Nanobody replacements against a GntR family regulator

An isoleucine near the N-terminus of the target, joined by two leucines along one face of a helix, marked the site examined here. The target was a GntR family transcriptional regulator from Alcaligenaceae, and the binder was a nanobody. All structures and effects on binding came from computation, and none from experiment.

Target sequence: MRSIVGDLLLLRLGDASDGPMNQRLYRAIREAILDGTLPGDTRLPATRDLAAELSIARNTVVHVYAQLQAEGYTRSRQGNGTFVTASVPDAHLATGRSRRHQANGPSGPVLSD

Starting nanobody: QVQLQESGGGLVQAGGSLRLSCAASGNIPPIASNGWYRQAPGKERELVASINNNDVPLYADSVKGRFTISRDNAKNTVYLQMNSLKPEDTAVYYCAAWTLFSGDGDSDYYVLYIYWGQGTQVTVSS

A model of the two together, with the target as the first chain:
Amino acid sequence: MRSIVGDLLLLRLGDASDGPMNQRLYRAIREAILDGTLPGDTRLPATRDLAAELSIARNTVVHVYAQLQAEGYTRSRQGNGTFVTASVPDAHLATGRSRRHQANGPSGPVLSD
Amino acid sequence: QVQLQESGGGLVQAGGSLRLSCAASGNIPPIASNGWYRQAPGKERELVASINNNDVPLYADSVKGRFTISRDNAKNTVYLQMNSLKPEDTAVYYCAAWTLFSGDGDSDYYVLYIYWGQGTQVTVSS
């Protein structure tokens, strides 16, 4: 049984004609973060769990998570998992400052953790 | 309390179209995403389409180009337009709504809320 995150990522994976699994998974997660499907502070599944949910090698998930973290899309919290980085959207906000819009942004200065 | 009510299912011939509607009532978080799952007899429930709070849609490969998800936030209603229906689309279709964040933005925890409709039968005859 897949989590909601697993279901959403499965929809983005495509098939083997779209490239190797590591590239497809990296793209799926990155695009989900950038378009708001996985908002800031979303907890990603553990690497073992996501690998099982998607029926892929655990090392593939480990390497993808490491790349996302190195590029600043996610952060680890010691003993508590991997989370989508809270970031300020690169587009101007349509309604100015709103508490509901802060779900996609950092608390305090830009890109804080 | 959130309640989801599907409508628009029924019997249709292959090649036909149906539009499913999912009306939401109650205190839905404004950042909720929506989706449509389906479950055919003897199979696991699968996500076939989703739409996030920025109105970005996603589709399973099996329905791309044939199904369209949309949302009318003023009516709290989500739609699934199903064109070019095939017998393998026969299933119970469930509307879902969910959130993936903590609710307050500052918490070290996030809370997953997911709400399900009761389902509507779609039957596609050959």

Residues were numbered sequentially along each chain, without an antibody scheme. In the starting model, binder W98, L112 and I114 of CDR3 gathered around target I4. Framework Y37 hydrogen-bonded to target D7, and framework L47 lay across target D7, L8 and L11. CDR2 reached target L11, R12, D35 and T37, while the middle of CDR3 extended to target R43 and R77. Each candidate was made from the best design so far, called the parent sequence, and compared with it.

Candidate 1. The replacements were L to H at position 58, Y to R at position 59 and G to E at position 105. Predicted affinity was about the same. In CDR2, H58 kept the leucine's contacts with target L11 and R12 and added a hydrogen bond to R12. Binder position 59 still only grazed target L11, and position 105 in CDR3 had no lasting contact. The pose shifted, bringing binder Y109 against target R43 and binder Y110 against target D41, but the added contacts yielded no net benefit. The parent sequence stayed.

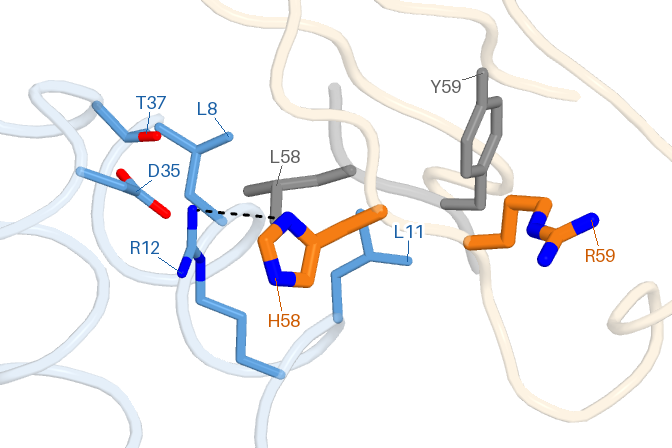
L to H at position 58 and Y to R at position 59 near target L8, L11, R12, D35 and T37, with old side chains gray, new ones orange and target residues blue. These views use one predicted model apiece and draw its polar contacts as dashes; the text counts only contacts that most of the models share.

Candidate 2. This combined L to W at position 58, D to F at position 106 and Y to F at position 110. Computed binding went down sharply. Binder L58 had rested against target L11 and R12, and binder Y110 against target R43, while binder D106 had no regular partner. The candidate could not be placed reliably, so its contacts were unknown. Tryptophan may have been too bulky beside the helix, but no replacement was isolated, and none was kept.

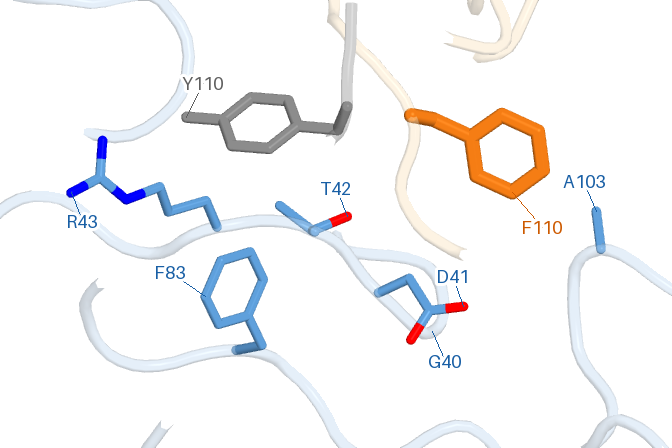
Y to F at position 110, laid onto the earlier design's pose, with target G40, D41, T42, R43, F83 and A103.

Candidate 3. S to G at position 50 came with G to W at position 105 and D to K at position 106. Computed binding hardly moved. Binder S50 in CDR2 had brushed target L8 and L11, and glycine gave up that touch. The two CDR3 positions made no stable contact before or after, which probably explained their tolerance of added bulk and reversed charge. Binder Y109 and Y110 gained the same contacts as in candidate 1, and the parent sequence was retained.

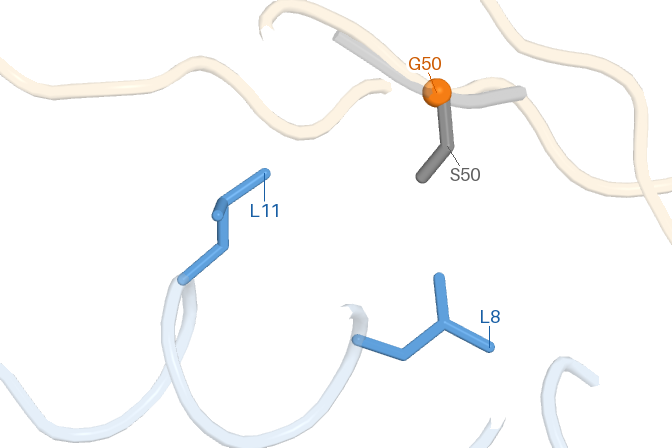
S to G at position 50, beside target L8 and L11.

Candidate 4. The single replacement Y to Q at position 59 left predicted affinity essentially unchanged. Both side chains only skimmed target L11, suggesting that the aromatic ring contributed little. Binder Y110 again met target D41 in a shifted pose. The glutamine was not carried forward.

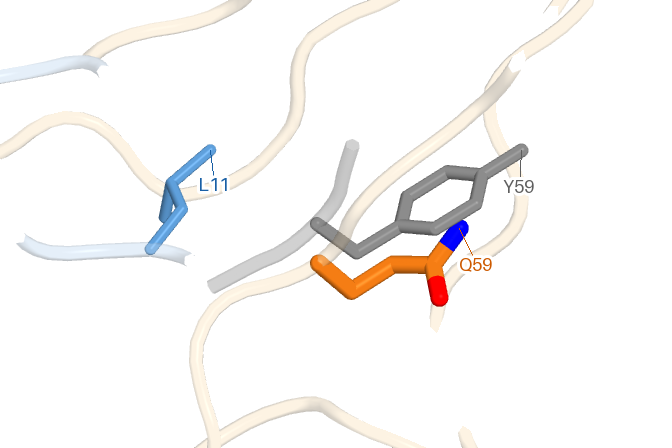
Y to Q at position 59, beside target L11.

Candidate 5. Together, L to M at position 100 and Y to D at position 110 were predicted to diminish binding. In CDR3, methionine kept the leucine's contact with target P39. Aspartate lost the tyrosine's packing against target R43 and only brushed target G40 and D41. The pose moved, and the salt bridge from binder D108 to target R77 disappeared. This candidate alone could not show which change mattered, and both were dropped.

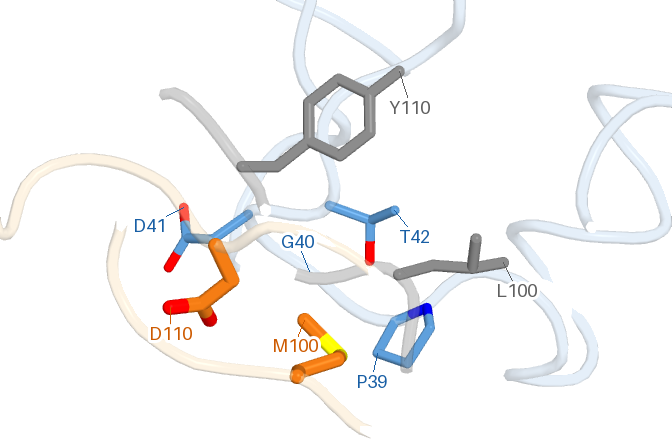
L to M at position 100 and Y to D at position 110, with the old binder laid onto the new pose near target P39, G40, D41 and T42.

Candidate 6. S to D at position 50 and V to T at position 56, both in CDR2, gave a large predicted loss. In a shifted pose, D50 pressed against target L8, which serine had scarcely reached, and T56 lost the valine's contact with target D35. Holding a carboxylate against leucine costs hydration without supplying a polar partner. That was a plausible cause, although the lost valine contact could have contributed. The parent sequence stood.

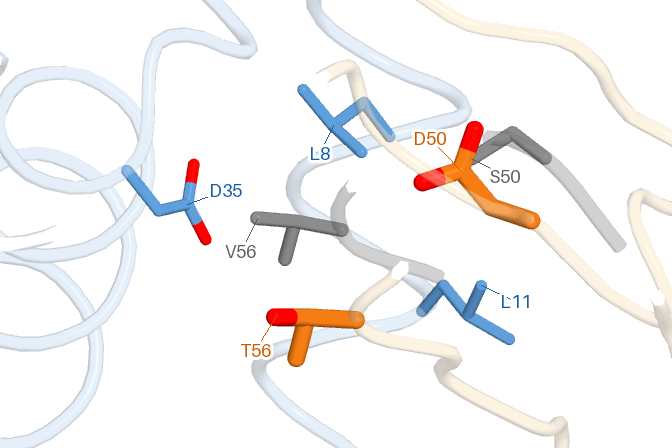
S to D at position 50 and V to T at position 56, with target L8, L11 and D35.

Candidate 7. With S to F at position 50 and V to A at position 56, predicted affinity was lower. Binder F50 lay against target L8 and T37, A56 no longer reached target D35, and binder Y110 met target D41 as the pose moved. Although phenylalanine suits a leucine neighbour chemically, it may have crowded this spot, or the shorter residue at position 56 may have cost more than the ring supplied. Neither was kept.

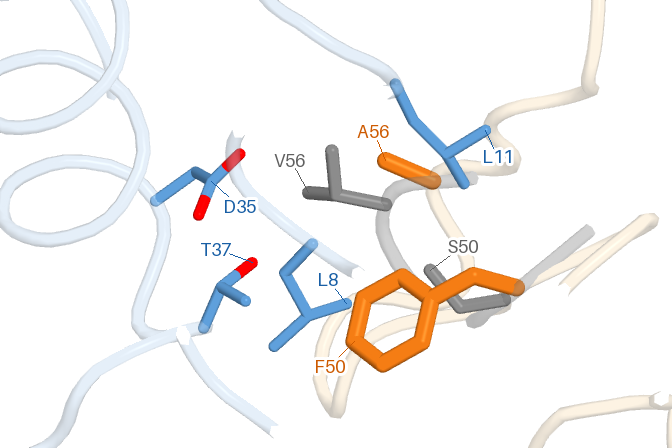
S to F at position 50 and V to A at position 56, with target L8, L11, D35 and T37.

Candidate 8. The replacements were P to I at position 30, N to S at position 52 and N to D at position 54. Computed binding went down steeply, and no dependable pose emerged. In the parent sequence, both CDR2 asparagines had hydrogen-bonded to the backbone of target D35, and N52 also to target T37. Serine may have been too short, while aspartate lacked the amide donor and would have put negative charge near target D35. Binder P30 in CDR1 had made no lasting contact but could have shaped its loop. All three replacements were discarded.

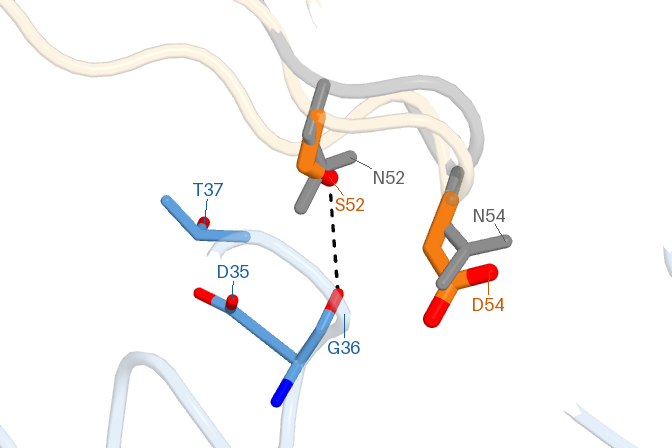
N to S at position 52 and N to D at position 54, with target D35, G36 and T37.

Candidate 9. Y to D at position 110, made alone, had little effect on computed binding. The contact with target R43 went, as did the salt bridge between binder D108 and target R77, while binder L100 gained contact with target I4. Candidate 5 had lost the same interactions, so its decline seemed to stem from the methionine, alone or combined with the aspartate. The parent sequence remained.

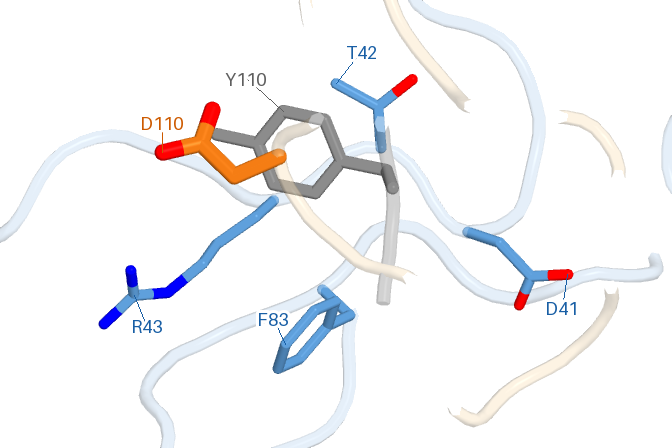
Y to D at position 110, with target D41, T42, R43 and F83.

Candidate 10. W to F at position 98 and S to A at position 107, both in CDR3, were predicted to boost binding. F98 covered target I4 and L8 as tryptophan had, and binder position 107 exchanged a faint touch on target R77 for one on target A103. The pose shifted, with binder Y110 meeting target D41. The smaller ring may have fitted the hydrophobic helix face more comfortably, but the two replacements were not separated. Both entered the parent sequence.

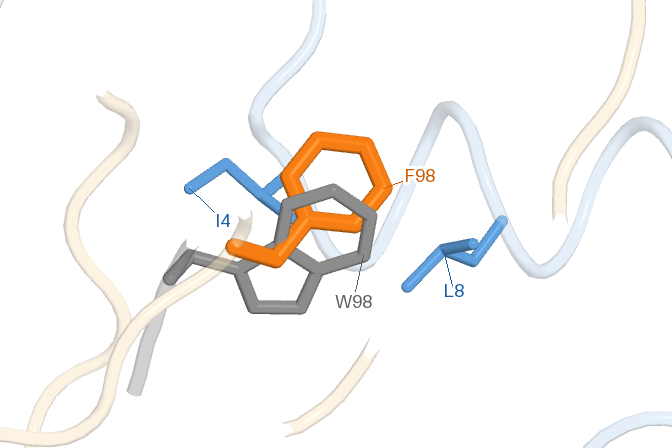
W to F at position 98, beside target I4 and L8.

Candidate 11. After F to E at position 101, predicted affinity was far lower. In the parent sequence, this CDR3 ring had lain along target P106, G108 and P109, but the glutamate candidate gave no trustworthy pose. Proline and glycine offer an aromatic ring good surfaces and offer a carboxylate no countercharge, so lost nonpolar packing was the likely cause. Binder F101 stayed.

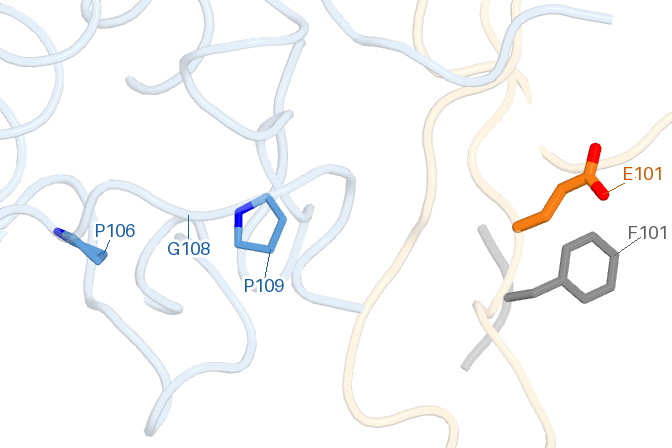
F to E at position 101, with target P106, G108 and P109.

Candidate 12. This carried V to T at position 56, Y to E at position 59 and D to K at position 108. Computed binding held roughly level. Binder T56 only grazed target D35, and E59 remained marginal at target L11. Binder D108 had by now only weak contact with target D41, R75 and R77, and lysine made a backbone hydrogen bond with R77 in a shifted pose. The tolerance of threonine pointed toward binder D50 as the trouble in candidate 6, though the backgrounds differed. Nothing was carried forward.

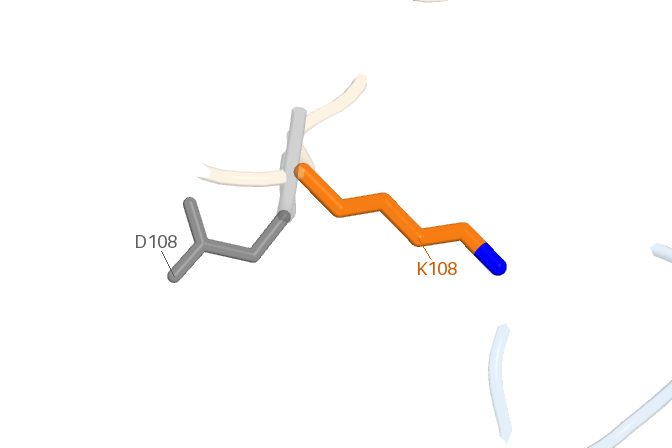
D to K at position 108, with the old binder laid onto the new pose and no target residue near enough to draw.

Candidate 13. With I to A at position 114, computed binding went up. Alanine at this CDR3 position still touched target I4, and the pose shifted. The contacts alone did not explain the gain, but trimming a branched side chain may have let the surrounding binder residues settle better around I4. The alanine joined the parent sequence.

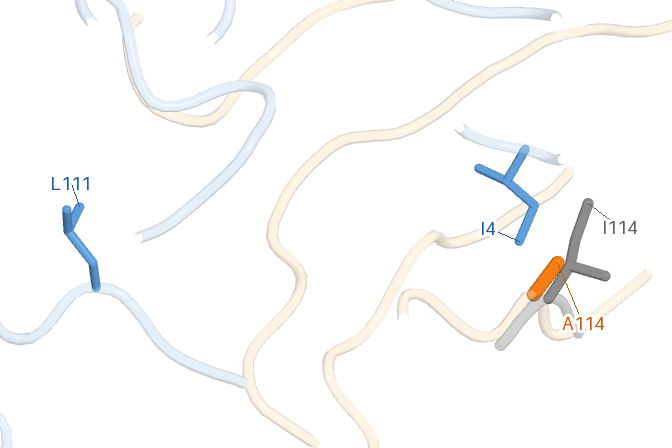
I to A at position 114, with target I4 and L111.

Candidate 14. Y to S at position 59 and Y to F at position 110 brought no clear predicted gain or loss. Serine skimmed target L11 as tyrosine had. Binder F110 kept the parent's packing against target D41 and its backbone-to-backbone hydrogen bonds with target D41 and R43, none of which required a hydroxyl. That made F110 a less likely cause of the loss in candidate 2. The parent sequence was unchanged.

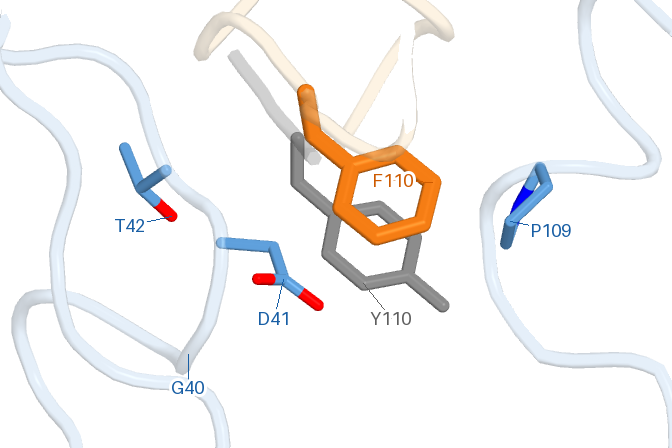
Y to F at position 110, with target G40, D41, T42 and P109.

Candidate 15. A to V at position 32, L to F at position 58 and D to S at position 108 produced a predicted gain. In CDR1, valine nestled against target T37 and P39, where alanine had only brushed P39. Binder F58 kept contact with target L11 and R12. Binder S108 gave up a salt bridge that aspartate had formed with target R100 in this parent, and lightly touched target D41 and R77. As the pose shifted, binder N52, F101 and L112 gained packing with target D35, G108 and V5, respectively, while binder N52 and N54 lost their original hydrogen bonds. Better packing apparently outweighed the polar losses, though no single replacement could be credited. All three were kept.

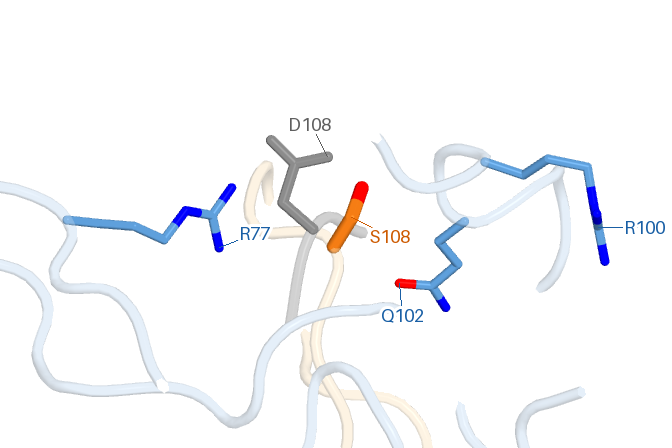
D to S at position 108, with target R77, R100 and Q102.

Candidate 16. A to Q at position 107 left predicted affinity about where it was. Alanine had no persistent partner, and the longer glutamine just reached target N104 and G105, consistent with a position at the edge of the interface. It was not adopted.

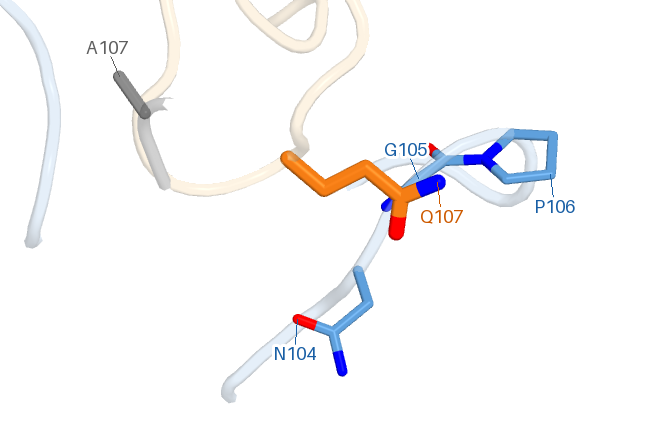
A to Q at position 107, with the old binder laid onto the new pose near target N104, G105 and P106.

Candidate 15 was the best design overall, with a confidently modelled interface and far higher predicted affinity than the start. Its new residues were V32, F58, F98, A107, S108 and A114.

Final nanobody: QVQLQESGGGLVQAGGSLRLSCAASGNIPPIVSNGWYRQAPGKERELVASINNNDVPFYADSVKGRFTISRDNAKNTVYLQMNSLKPEDTAVYYCAAFTLFSGDGDASYYVLYAYWGQGTQVTVSS

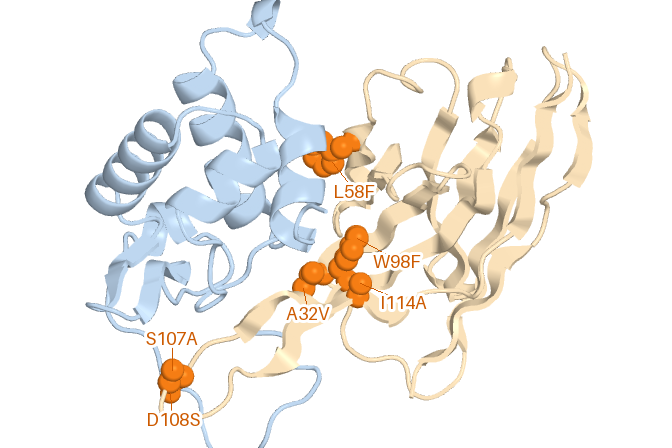
The whole final complex, with the target pale blue, the binder pale orange and side chains that differ from the start as orange spheres.

The predictions favored closely fitted nonpolar cover for the target helix bearing I4, V5, L8 and L11. Binder L47, F58, F98, L112 and A114 supplied it, alongside the hydrogen bond from binder Y37 to target D7, although positions 37, 47 and 112 were never varied. Around target I4, less bulk appeared useful: alanine was preferred at binder position 114, and phenylalanine at 98 accompanied a gain.

Along the target's loops, the favored design used aliphatic V32 and L100 against target P39, aromatic F101 against target G108 and P109, and aromatic Y109 against target R43 and F83. Binder N52 offered an amide that hydrogen-bonded to target D35 in the final pose. Binder position 110 paired its backbone with target D41 and R43, as either tyrosine or phenylalanine.

Binder positions 59, 105, 107 and 108 tolerated varied chemistry, and salt bridges from position 108 appeared dispensable. The predictions argued most directly against glutamate at binder position 101. With less certainty, because the replacements came in groups, they also disfavored aspartate or phenylalanine at 50, tryptophan at 58, methionine at 100, and serine at 52 combined with aspartate at 54.